Side-chain choices for a nanobody against a DUF3892 domain-containing protein

Target, a bacterial DUF3892 domain-containing protein: MAIRITCINKDNGFHENPNLAITHLGWIGEDGNTGKSTRLEIYNWIKNKKGEAYVADIYGNRAKVITAETYNGTQYLKTEADHSTKNNLLSLPECN

Starting nanobody binder, numbered sequentially rather than by an antibody scheme: DVQLVESGGGLVQPGGSLRLSCAASGFISSINIYGWFRQAPGKEREFIGAILSGDGSTFYAVSVKGRFTISRDNSKNTLYLQMNSLRPEDTAVYYCAATRFSLSGGKPFKYWGQGTLVTVSS

Folding the sequences together gives this model.
Amino acid sequence: MAIRITCINKDNGFHENPNLAITHLGWIGEDGNTGKSTRLEIYNWIKNKKGEAYVADIYGNRAKVITAETYNGTQYLKTEADHSTKNNLLSLPECN
Amino acid sequence: DVQLVESGGGLVQPGGSLRLSCAASGFISSINIYGWFRQAPGKEREFIGAILSGDGSTFYAVSVKGRFTISRDNSKNTLYLQMNSLRPEDTAVYYCAATRFSLSGGKPFKYWGQGTLVTVSS
């Protein structure tokens, strides 16, 4: 049920919110299955299908990935506030 | 075309340790994630854990957390599974696996080794 986000792909666009640069997210599930999905696919899965996603650092600290919208309605993803700066979506490596 | 070859399996007493190796070759530069799996007799294959090729972070199944450690060497062509505090229920064939993420969710790992047998018995 839960997935760990492991990498992101970013566009080269100018974004008032840097999370909007994320186009795709790579992930691994608890059963070992993997995928790469668009930002909107993950957004809808969390928002509408009650999906659970997180990032984690090498020490096992997790941050929950949550949905958000800009003031003009653009849907994006971010981490909930956490105790580690390394759990930010934007700090993840590029997917190959 | 990726090839994976496991080694290091054998017989070990309960409480013992064993280190498995997995040599990766072929077009490995685009591999996103390496994993270890195991299959005990009469059971389905079980995910053990994974290591991300990008930042080297690891992820472990609850059944082995705290006892098993996944690492890669400096050449990044060899994957290791360090198994400590081994128990009889860890007896299984252990498989190394690798995959590239695809633009479809929920896919099993694409590349697999042939496996190496670990037997934990007095």
């Amino acid at each position: 049920m839960a997935i760990r986000i492991t990498c992101i792909n970013k566009d080269n666009g100018f974004h008032e919110n840097p999370n909007l640069a994320i186009t795709h997210l790579g992930w691994i599930g608890e059963d070992g299955n993997t995928g790469k999905s668009t930002r909107l696919e993950i957004y809808n899965w969390i928002k509408n299908k009650k999906g659970e996603a997180y990032v984690a650092d090498i020490y096992g600290n997790r941050a929950k990935v949550i949905t958000a919208e800009t003031y003009n309605g653009t849907q994006y993803l971010k981490t909930e506030a956490d105790h580690s700066t390394k759990n930010n979506l934007l700090s993840l490596p590029e997917c190959n | 075309d990726v090839q994976l070859v496991e080694s290091g399996g054998g017989l070990v007493q309960p409480g013992g340790s064993l280190r498995l190796s997995c040599a990766a070759s072929g077009f490995i530069s685009s591999i996103n994630i390496y994993g270890w799996f195991r299959q005990a007799p009469g059971k389905e294959r079980e995910f053990i854990g994974a290591i991300l090729s990008g930042d080297g972070s690891t992820f472990y199944a609850v059944s082995v957390k705290g006892r098993f450690t996944i690492s890669r060497d400096n050449s990044k062509n060899t994957l290791y599974l360090q198994m400590n505090s081994l128990r009889p229920e860890d007896t299984a064939v252990y498989y190394c696996a690798a995959t590239r993420f695809s633009l479809s969710g929920g896919k099993p790992f694409k590349y697999w080794g042939q496996g190496t047998l670990v037997t934990v018995s007095s």

All structures and binding effects here are computed predictions, not experimental measurements.

1. What is the verdict on Leu52Phe in the binder's CDR2 loop? Prediction: Strongly detrimental. Leu52 rests against Thr6 on a strand of the target, whereas with phenylalanine the binder cannot be placed reliably. A larger, more rigid ring may be hard to accommodate among the side chains that surround it in this design, though that is only an inference. The starting design remains the running best.

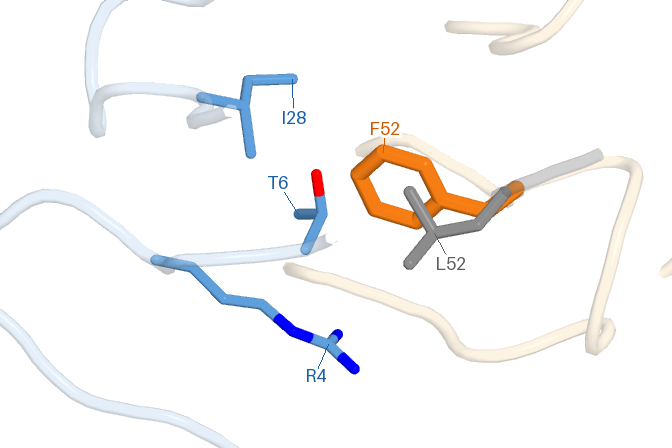
Leu52Phe with target Arg4, Thr6 and Ile28, showing the old side chain in gray, the new one in orange and target residues in blue. Only one of the repeated predictions is pictured each time, with dashes for its possible hydrogen bonds; only those that persist from model to model count as bonds in the text.

2. Would Ser30Thr, in CDR1, be likely to compromise the binder's hold on the target? Prediction: Unlikely; the hold probably stays about the same. Serine only grazes Asn96, the last residue of the target chain, and threonine does likewise. The added methyl group seems to find nothing useful at this edge of the interface, and Ser30 stays.

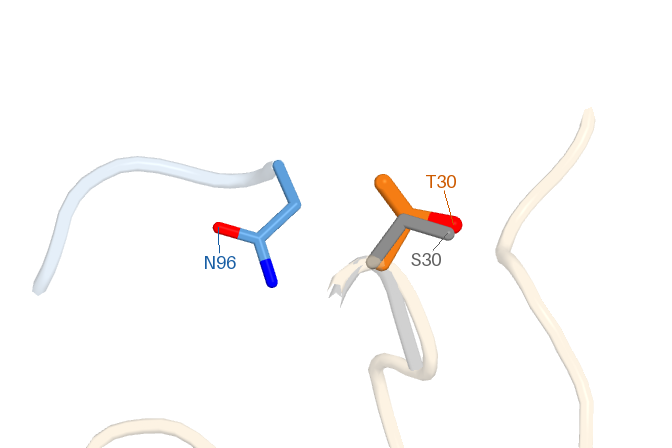
Binder mutation Ser30Thr beside target Asn96.

3. How is binding affected by Asn32Asp in the binder's CDR1? Prediction: Positively. Asparagine makes only glancing contact with target Cys95 and Asn96, while aspartate settles against Asn96 and forms a hydrogen bond to its backbone. The two side chains are almost the same size, so the gain plausibly comes from the carboxylate, which is a stronger hydrogen-bond acceptor than a neutral amide. Asn32Asp is carried forward in the new running best.

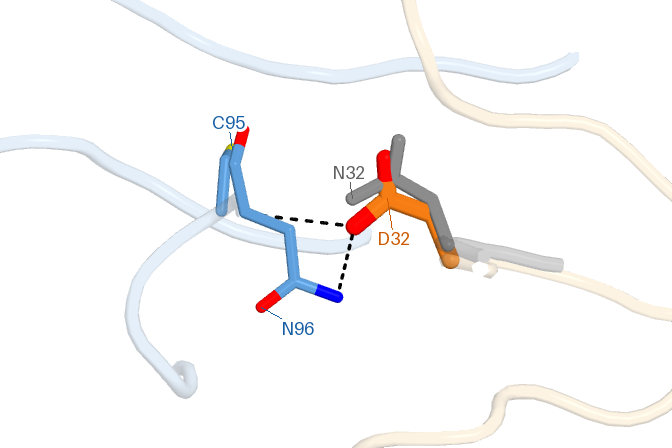
Binder mutation Asn32Asp with target Cys95 and Asn96.

4. Would a binder with both Leu52Phe in CDR2 and Phe101Val in CDR3 outcompete the running best for the target? Prediction: Yes, plausibly it would. Where Leu52 meets only target Thr6, Phe52 spreads across Arg4, Thr6 and Ile28. Binder Phe101 lies against target Thr6, Cys7, Gly26, Trp27, Thr34 and Lys36, while the smaller valine touches Lys36 and Cys95. Elsewhere, binder Ile33 gains contact with target Thr34, binder Phe59 reaches target Gly29, and binder Arg100 forms a hydrogen bond to the backbone of target Asn96. Since either ring can reach target Thr6, removing one may make room for the other. However, Phe101Val is not tested alone, and candidate 1 lacks Asp32, so neither mutation can take the credit. Both join the running best.

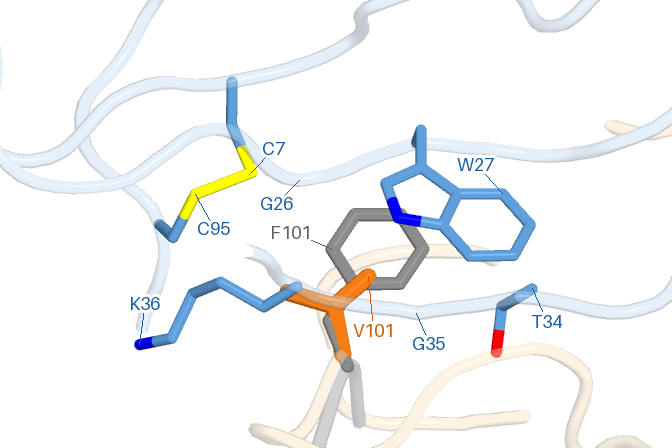
Binder mutation Phe101Val among target Cys7, Gly26, Trp27, Thr34, Lys36 and Cys95.

5. Could Ser53Gln, in the binder's CDR2, weaken the interaction with the target? Prediction: Yes, it likely weakens it. Serine brushes target Asn96, and the longer glutamine finds no lasting partner on the target. Binder Ile33 also loses its contact with target Ile28, which suggests that the mutation disturbs hydrophobic packing elsewhere while offering nothing in return. The running best keeps Ser53.

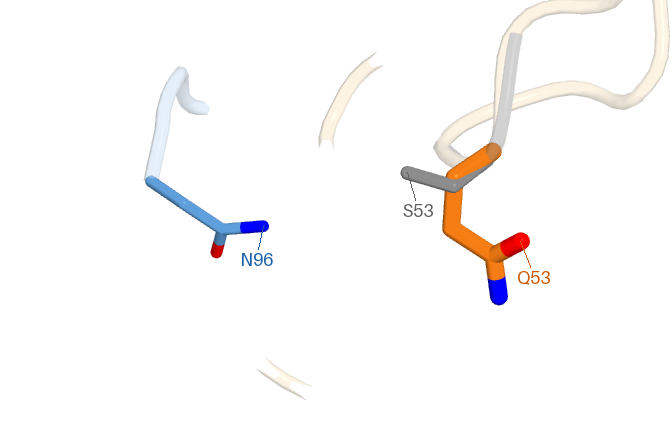
Binder mutation Ser53Gln with target Asn96.

6. What is the verdict on Ser57Ile in the binder's CDR2? Prediction: Strongly detrimental. Ser57 forms a hydrogen bond with target Arg4 and sits against target Ile58. The isoleucine variant yields no trustworthy model of the complex, so its contacts are unknown. A likely cost is the loss of the hydroxyl, which would leave a bulky nonpolar group facing a charged arginine. The mutation is dropped.

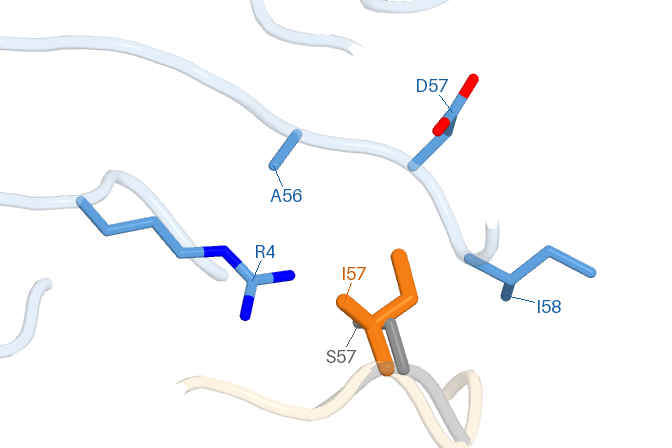
Binder mutation Ser57Ile with target Arg4, Ala56, Asp57 and Ile58.

7. Would Leu103Arg together with Gly106Met, both in CDR3, be likely to compromise the binder's hold? Prediction: Yes, and probably severely. In the running best, Leu103 lies against target His24 and Lys36, and Gly106 pairs backbone to backbone with target Thr34. With both mutations, the bound arrangement becomes uncertain. Arginine may bring positive charge too close to the target's lysine, and methionine may hinder a loop shape that glycine allows. The two effects cannot be separated here, and neither mutation is kept.

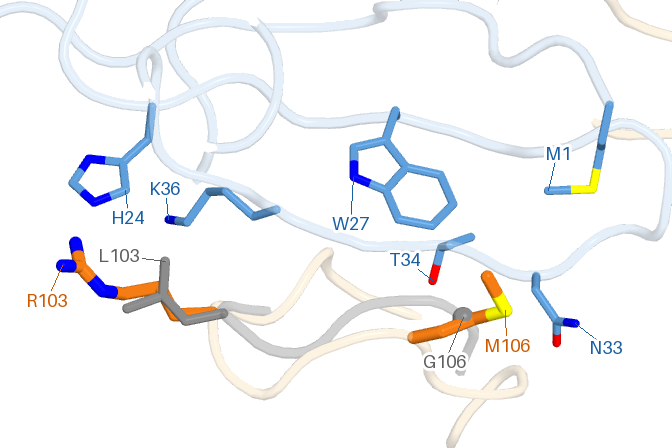
Binder mutations Leu103Arg and Gly106Met with target His24, Trp27, Asn33, Thr34 and Lys36.

8. How is binding affected by Ser30Tyr in the binder's CDR1? Prediction: It isn't, really. Despite its size, tyrosine merely skims target Asn96, just as serine does. Taken with the threonine variant, this suggests a position that has room to spare but contributes little. The running best is unchanged.

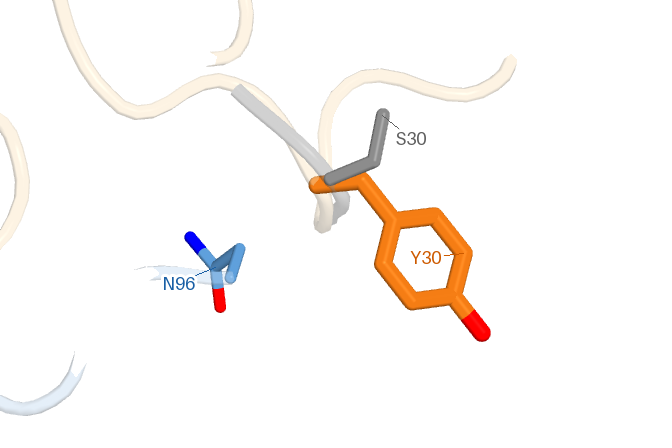
Binder mutation Ser30Tyr beside target Asn96.

9. Would a binder carrying Gly54Glu in CDR2 and Ser104Met in CDR3 outcompete the running best? Prediction: No, plausibly it would lose by a wide margin. Binder Gly54 lightly touches target Pro93, and binder Ser104 has similarly faint contact with target Thr34, Gly35 and Lys36. The double variant has no dependable placement on the target. Both mutations add bulk, so crowding or a change in loop shape is possible, but the sparse contacts do not show which is responsible. Both are set aside.

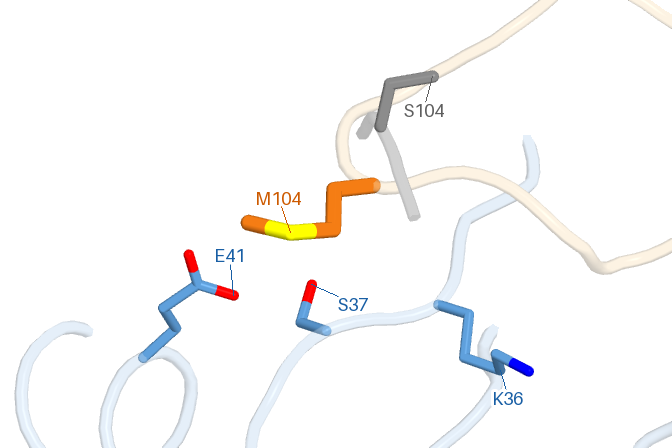
Binder mutation Ser104Met with target Lys36, Ser37 and Glu41.

10. Could Gly54Leu alone, in the binder's CDR2, weaken the interaction? Prediction: Yes, it likely weakens it greatly. Glycine is just within reach of target Pro93, yet replacing it with leucine leaves no convincing complex. This position may need glycine's small size or its unusual backbone freedom, which would also fit the result of candidate 9. A residue with little direct contact is not necessarily free to change, and Gly54 stays.

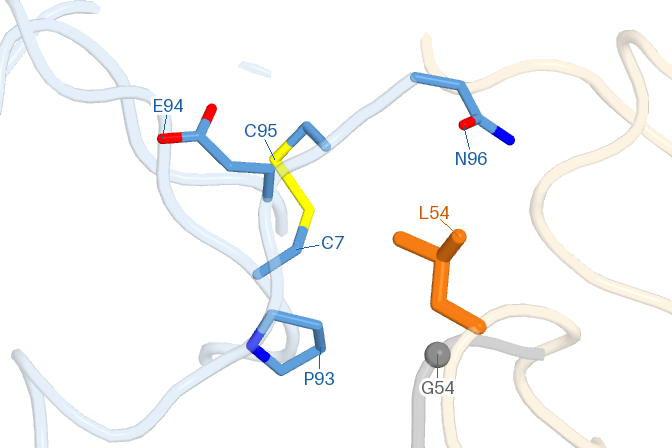
Binder mutation Gly54Leu with target Cys7 and Pro93 through Asn96.

11. What is the verdict on Phe52Leu combined with Gly54Leu in the binder's CDR2? Prediction: Strongly detrimental. This candidate removes the ring that covers target Arg4, Thr6 and Ile28, along with the glycine near target Pro93, and how it would sit on the target is unresolved. Gly54Leu is already very damaging alone, so the cost of Phe52Leu cannot be read from the pair. Shrinking binder position 52 evidently does not rescue it, and the running best retains Phe52 and Gly54.

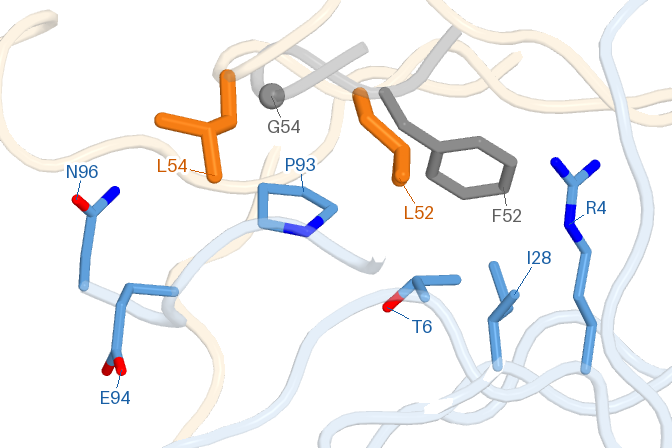
Binder mutations Phe52Leu and Gly54Leu with target Arg4, Thr6, Ile28, Pro93, Glu94 and Asn96.

12. Would Ser104Gly, in CDR3, be likely to compromise the binder's hold? Prediction: Unlikely; the hold would probably tighten. Serine only skirts target Thr34, Gly35 and Lys36, whereas glycine forms a backbone-to-backbone hydrogen bond with Lys36. The backbone of binder Lys107 gains a further hydrogen bond to target Thr34, although binder Ile33 loses its contact with that residue. Removing the side chain plausibly lets the loop turn and lie closer along the target strand. Ser104Gly is carried forward, joining Asn32Asp, Leu52Phe and Phe101Val.

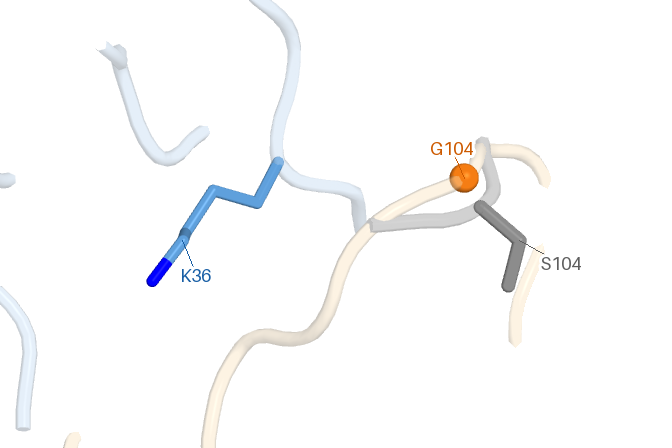
Binder mutation Ser104Gly beside target Lys36.

13. How is binding affected by Ser102Thr in the binder's CDR3? Prediction: Hardly at all. Serine and threonine make the same main-chain hydrogen bond with the backbone of target Lys36. That bond does not use the side chain, which probably explains why an extra methyl group matters so little. The running best keeps Ser102.

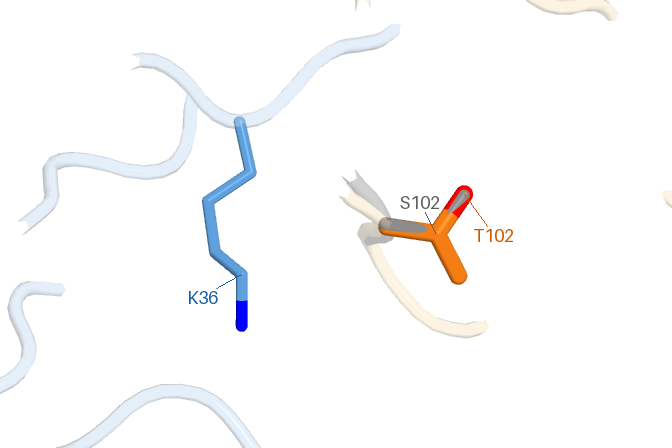
Binder mutation Ser102Thr beside target Lys36.

14. Would the binder's CDR2 variant Ser57Asp outcompete the running best for the target? Prediction: No, plausibly it would lose. Serine's hydrogen bond with target Arg4 becomes a salt bridge, and the contact with target Ile58 remains. These contacts look favorable and do not explain the loss. One possibility is that stripping water from a carboxylate beside a nonpolar residue costs more than the charge pair returns. Ser57 is retained.

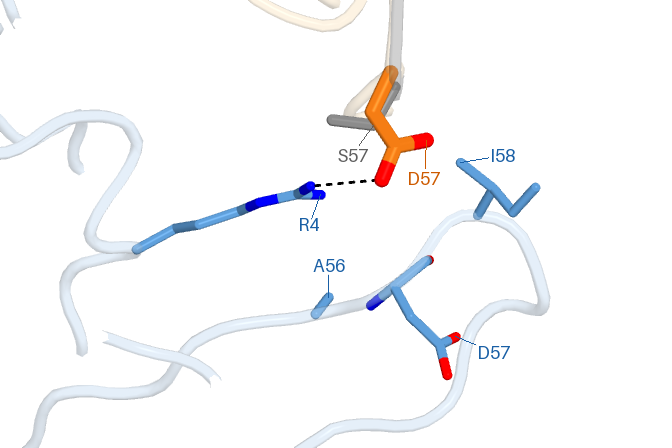
Binder mutation Ser57Asp with the target's Arg4, Ala56, Asp57 and Ile58.

15. Could Asp55Tyr, in the binder's CDR2, weaken the interaction? Prediction: Yes, it likely does. In the running best, aspartate has only marginal contact with target Ile58 and Pro93, while tyrosine lies against target Leu92 and Pro93. The added packing leaves the decline unexplained. Aspartate often stabilizes tight turns, so its value here may lie in shaping the binder's own loop. Asp55 stays.

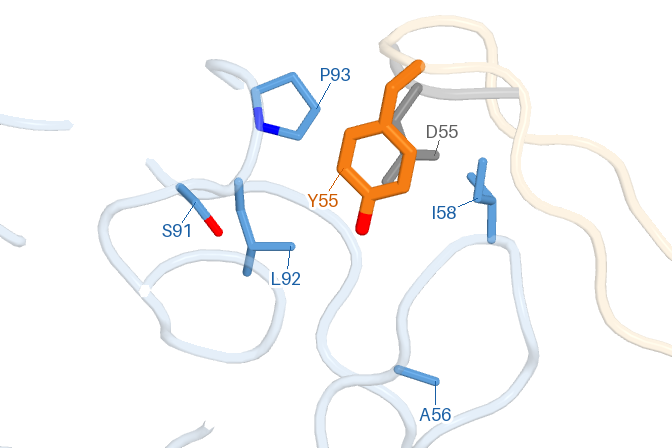
Binder mutation Asp55Tyr with target Ala56, Ile58, Ser91, Leu92 and Pro93.

16. What is the verdict on Asp32Met in the binder's CDR1? Prediction: Strongly detrimental. In the running best, Asp32 rests against target Asn96 and forms hydrogen bonds with it, including to its backbone. Methionine touches target Cys7 and Asn96 but supplies none of those bonds. Binder Ile31 also loses its backbone hydrogen bond to target Asn96, binder Arg100 loses contact with the same residue, and binder Val101 parts from target Cys95. New packing between binder Asp55 and target Ile58 does not make up the difference. Aspartate appears to organize a network around the end of the target chain, and it is kept.

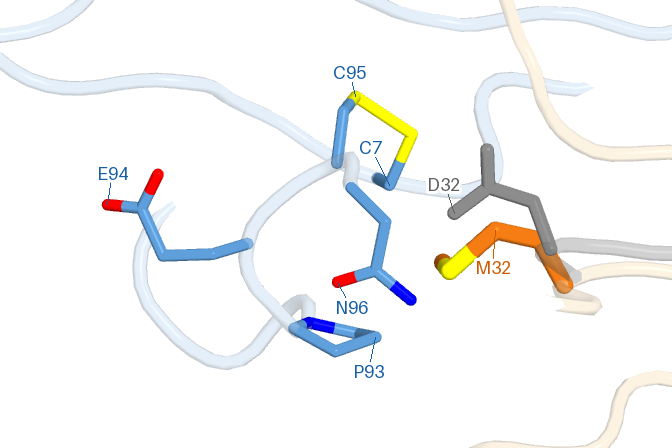
Binder mutation Asp32Met with target Cys7 and Pro93 through Asn96.

17. Would Asp32Gln, at the same CDR1 position, be likely to compromise the binder's hold? Prediction: Yes, likely by a great deal. Aspartate is hydrogen-bonded to target Asn96, but the glutamine variant gives no reliable bound structure for comparison. Glutamine is polar, though longer and uncharged. With asparagine and methionine also falling short of aspartate, the position seems to favor short reach and negative charge together. Asp32 stays.

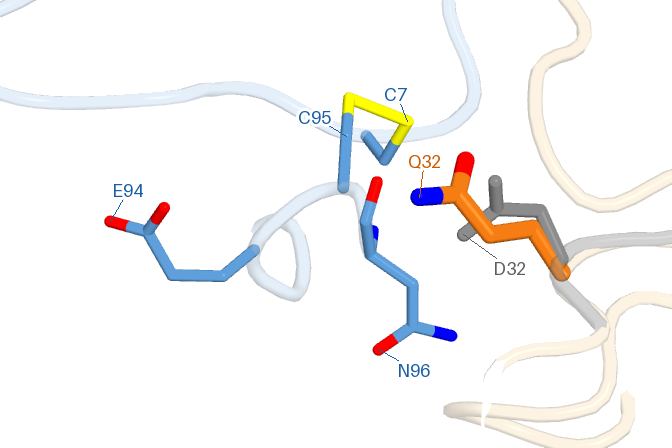
Binder mutation Asp32Gln, superimposed on the earlier design's pose, with target Cys7, Glu94, Cys95 and Asn96.

18. How is binding affected by Lys107Leu in the binder's CDR3? Prediction: Not appreciably. Lysine and leucine make the same hydrogen bonds to target Thr34, using the binder's backbone. The side chain's positive charge therefore seems to matter little at this interface, and the running best keeps Lys107.

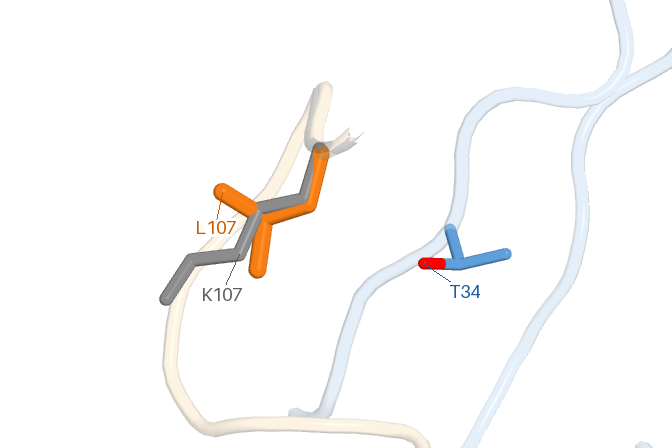
Binder mutation Lys107Leu beside target Thr34.

The best design overall is candidate 12, which carries Asn32Asp, Leu52Phe, Phe101Val and Ser104Gly. It is predicted to bind far better than the starting design, and its interface is modelled with confidence.

Its sequence: DVQLVESGGGLVQPGGSLRLSCAASGFISSIDIYGWFRQAPGKEREFIGAIFSGDGSTFYAVSVKGRFTISRDNSKNTLYLQMNSLRPEDTAVYYCAATRVSLGGGKPFKYWGQGTLVTVSS

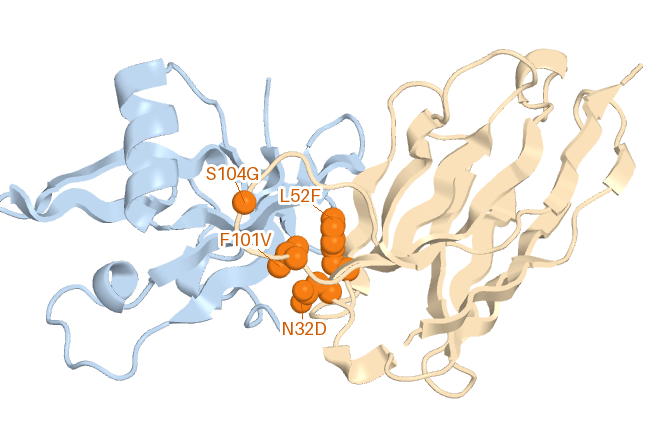
The whole final complex, with the target in pale blue, the binder in pale orange and the side chains that differ from the start as orange spheres.

What does this target want from a binder? The predictions favor hydrophobic cover over target Ile28, supplied by binder Ile33, Phe52, Phe59, Phe109 and the framework residue Phe47. The ring at binder position 52 is favored in company with the smaller Val101, so the two are best treated as a pair. Along the target strand bearing Thr34 and Lys36, the modelled hold relies largely on backbone hydrogen bonds from binder positions 102, 104, 106 and 107. Glycine is preferred at 104, while threonine at 102 and leucine at 107 are tolerated.

The polar sites appear more selective. The predictions favor a short, acidic aspartate at binder position 32, facing target Asn96, and a small, neutral serine at binder position 57, facing target Arg4. They argue against enlarging binder Ser53, Gly54 or Asp55 and against combining Leu103Arg with Gly106Met, while the larger residues tried at position 30 bring no benefit. As Ser57Asp and Asp55Tyr show, a new salt bridge or extra packing is not by itself enough to improve predicted binding.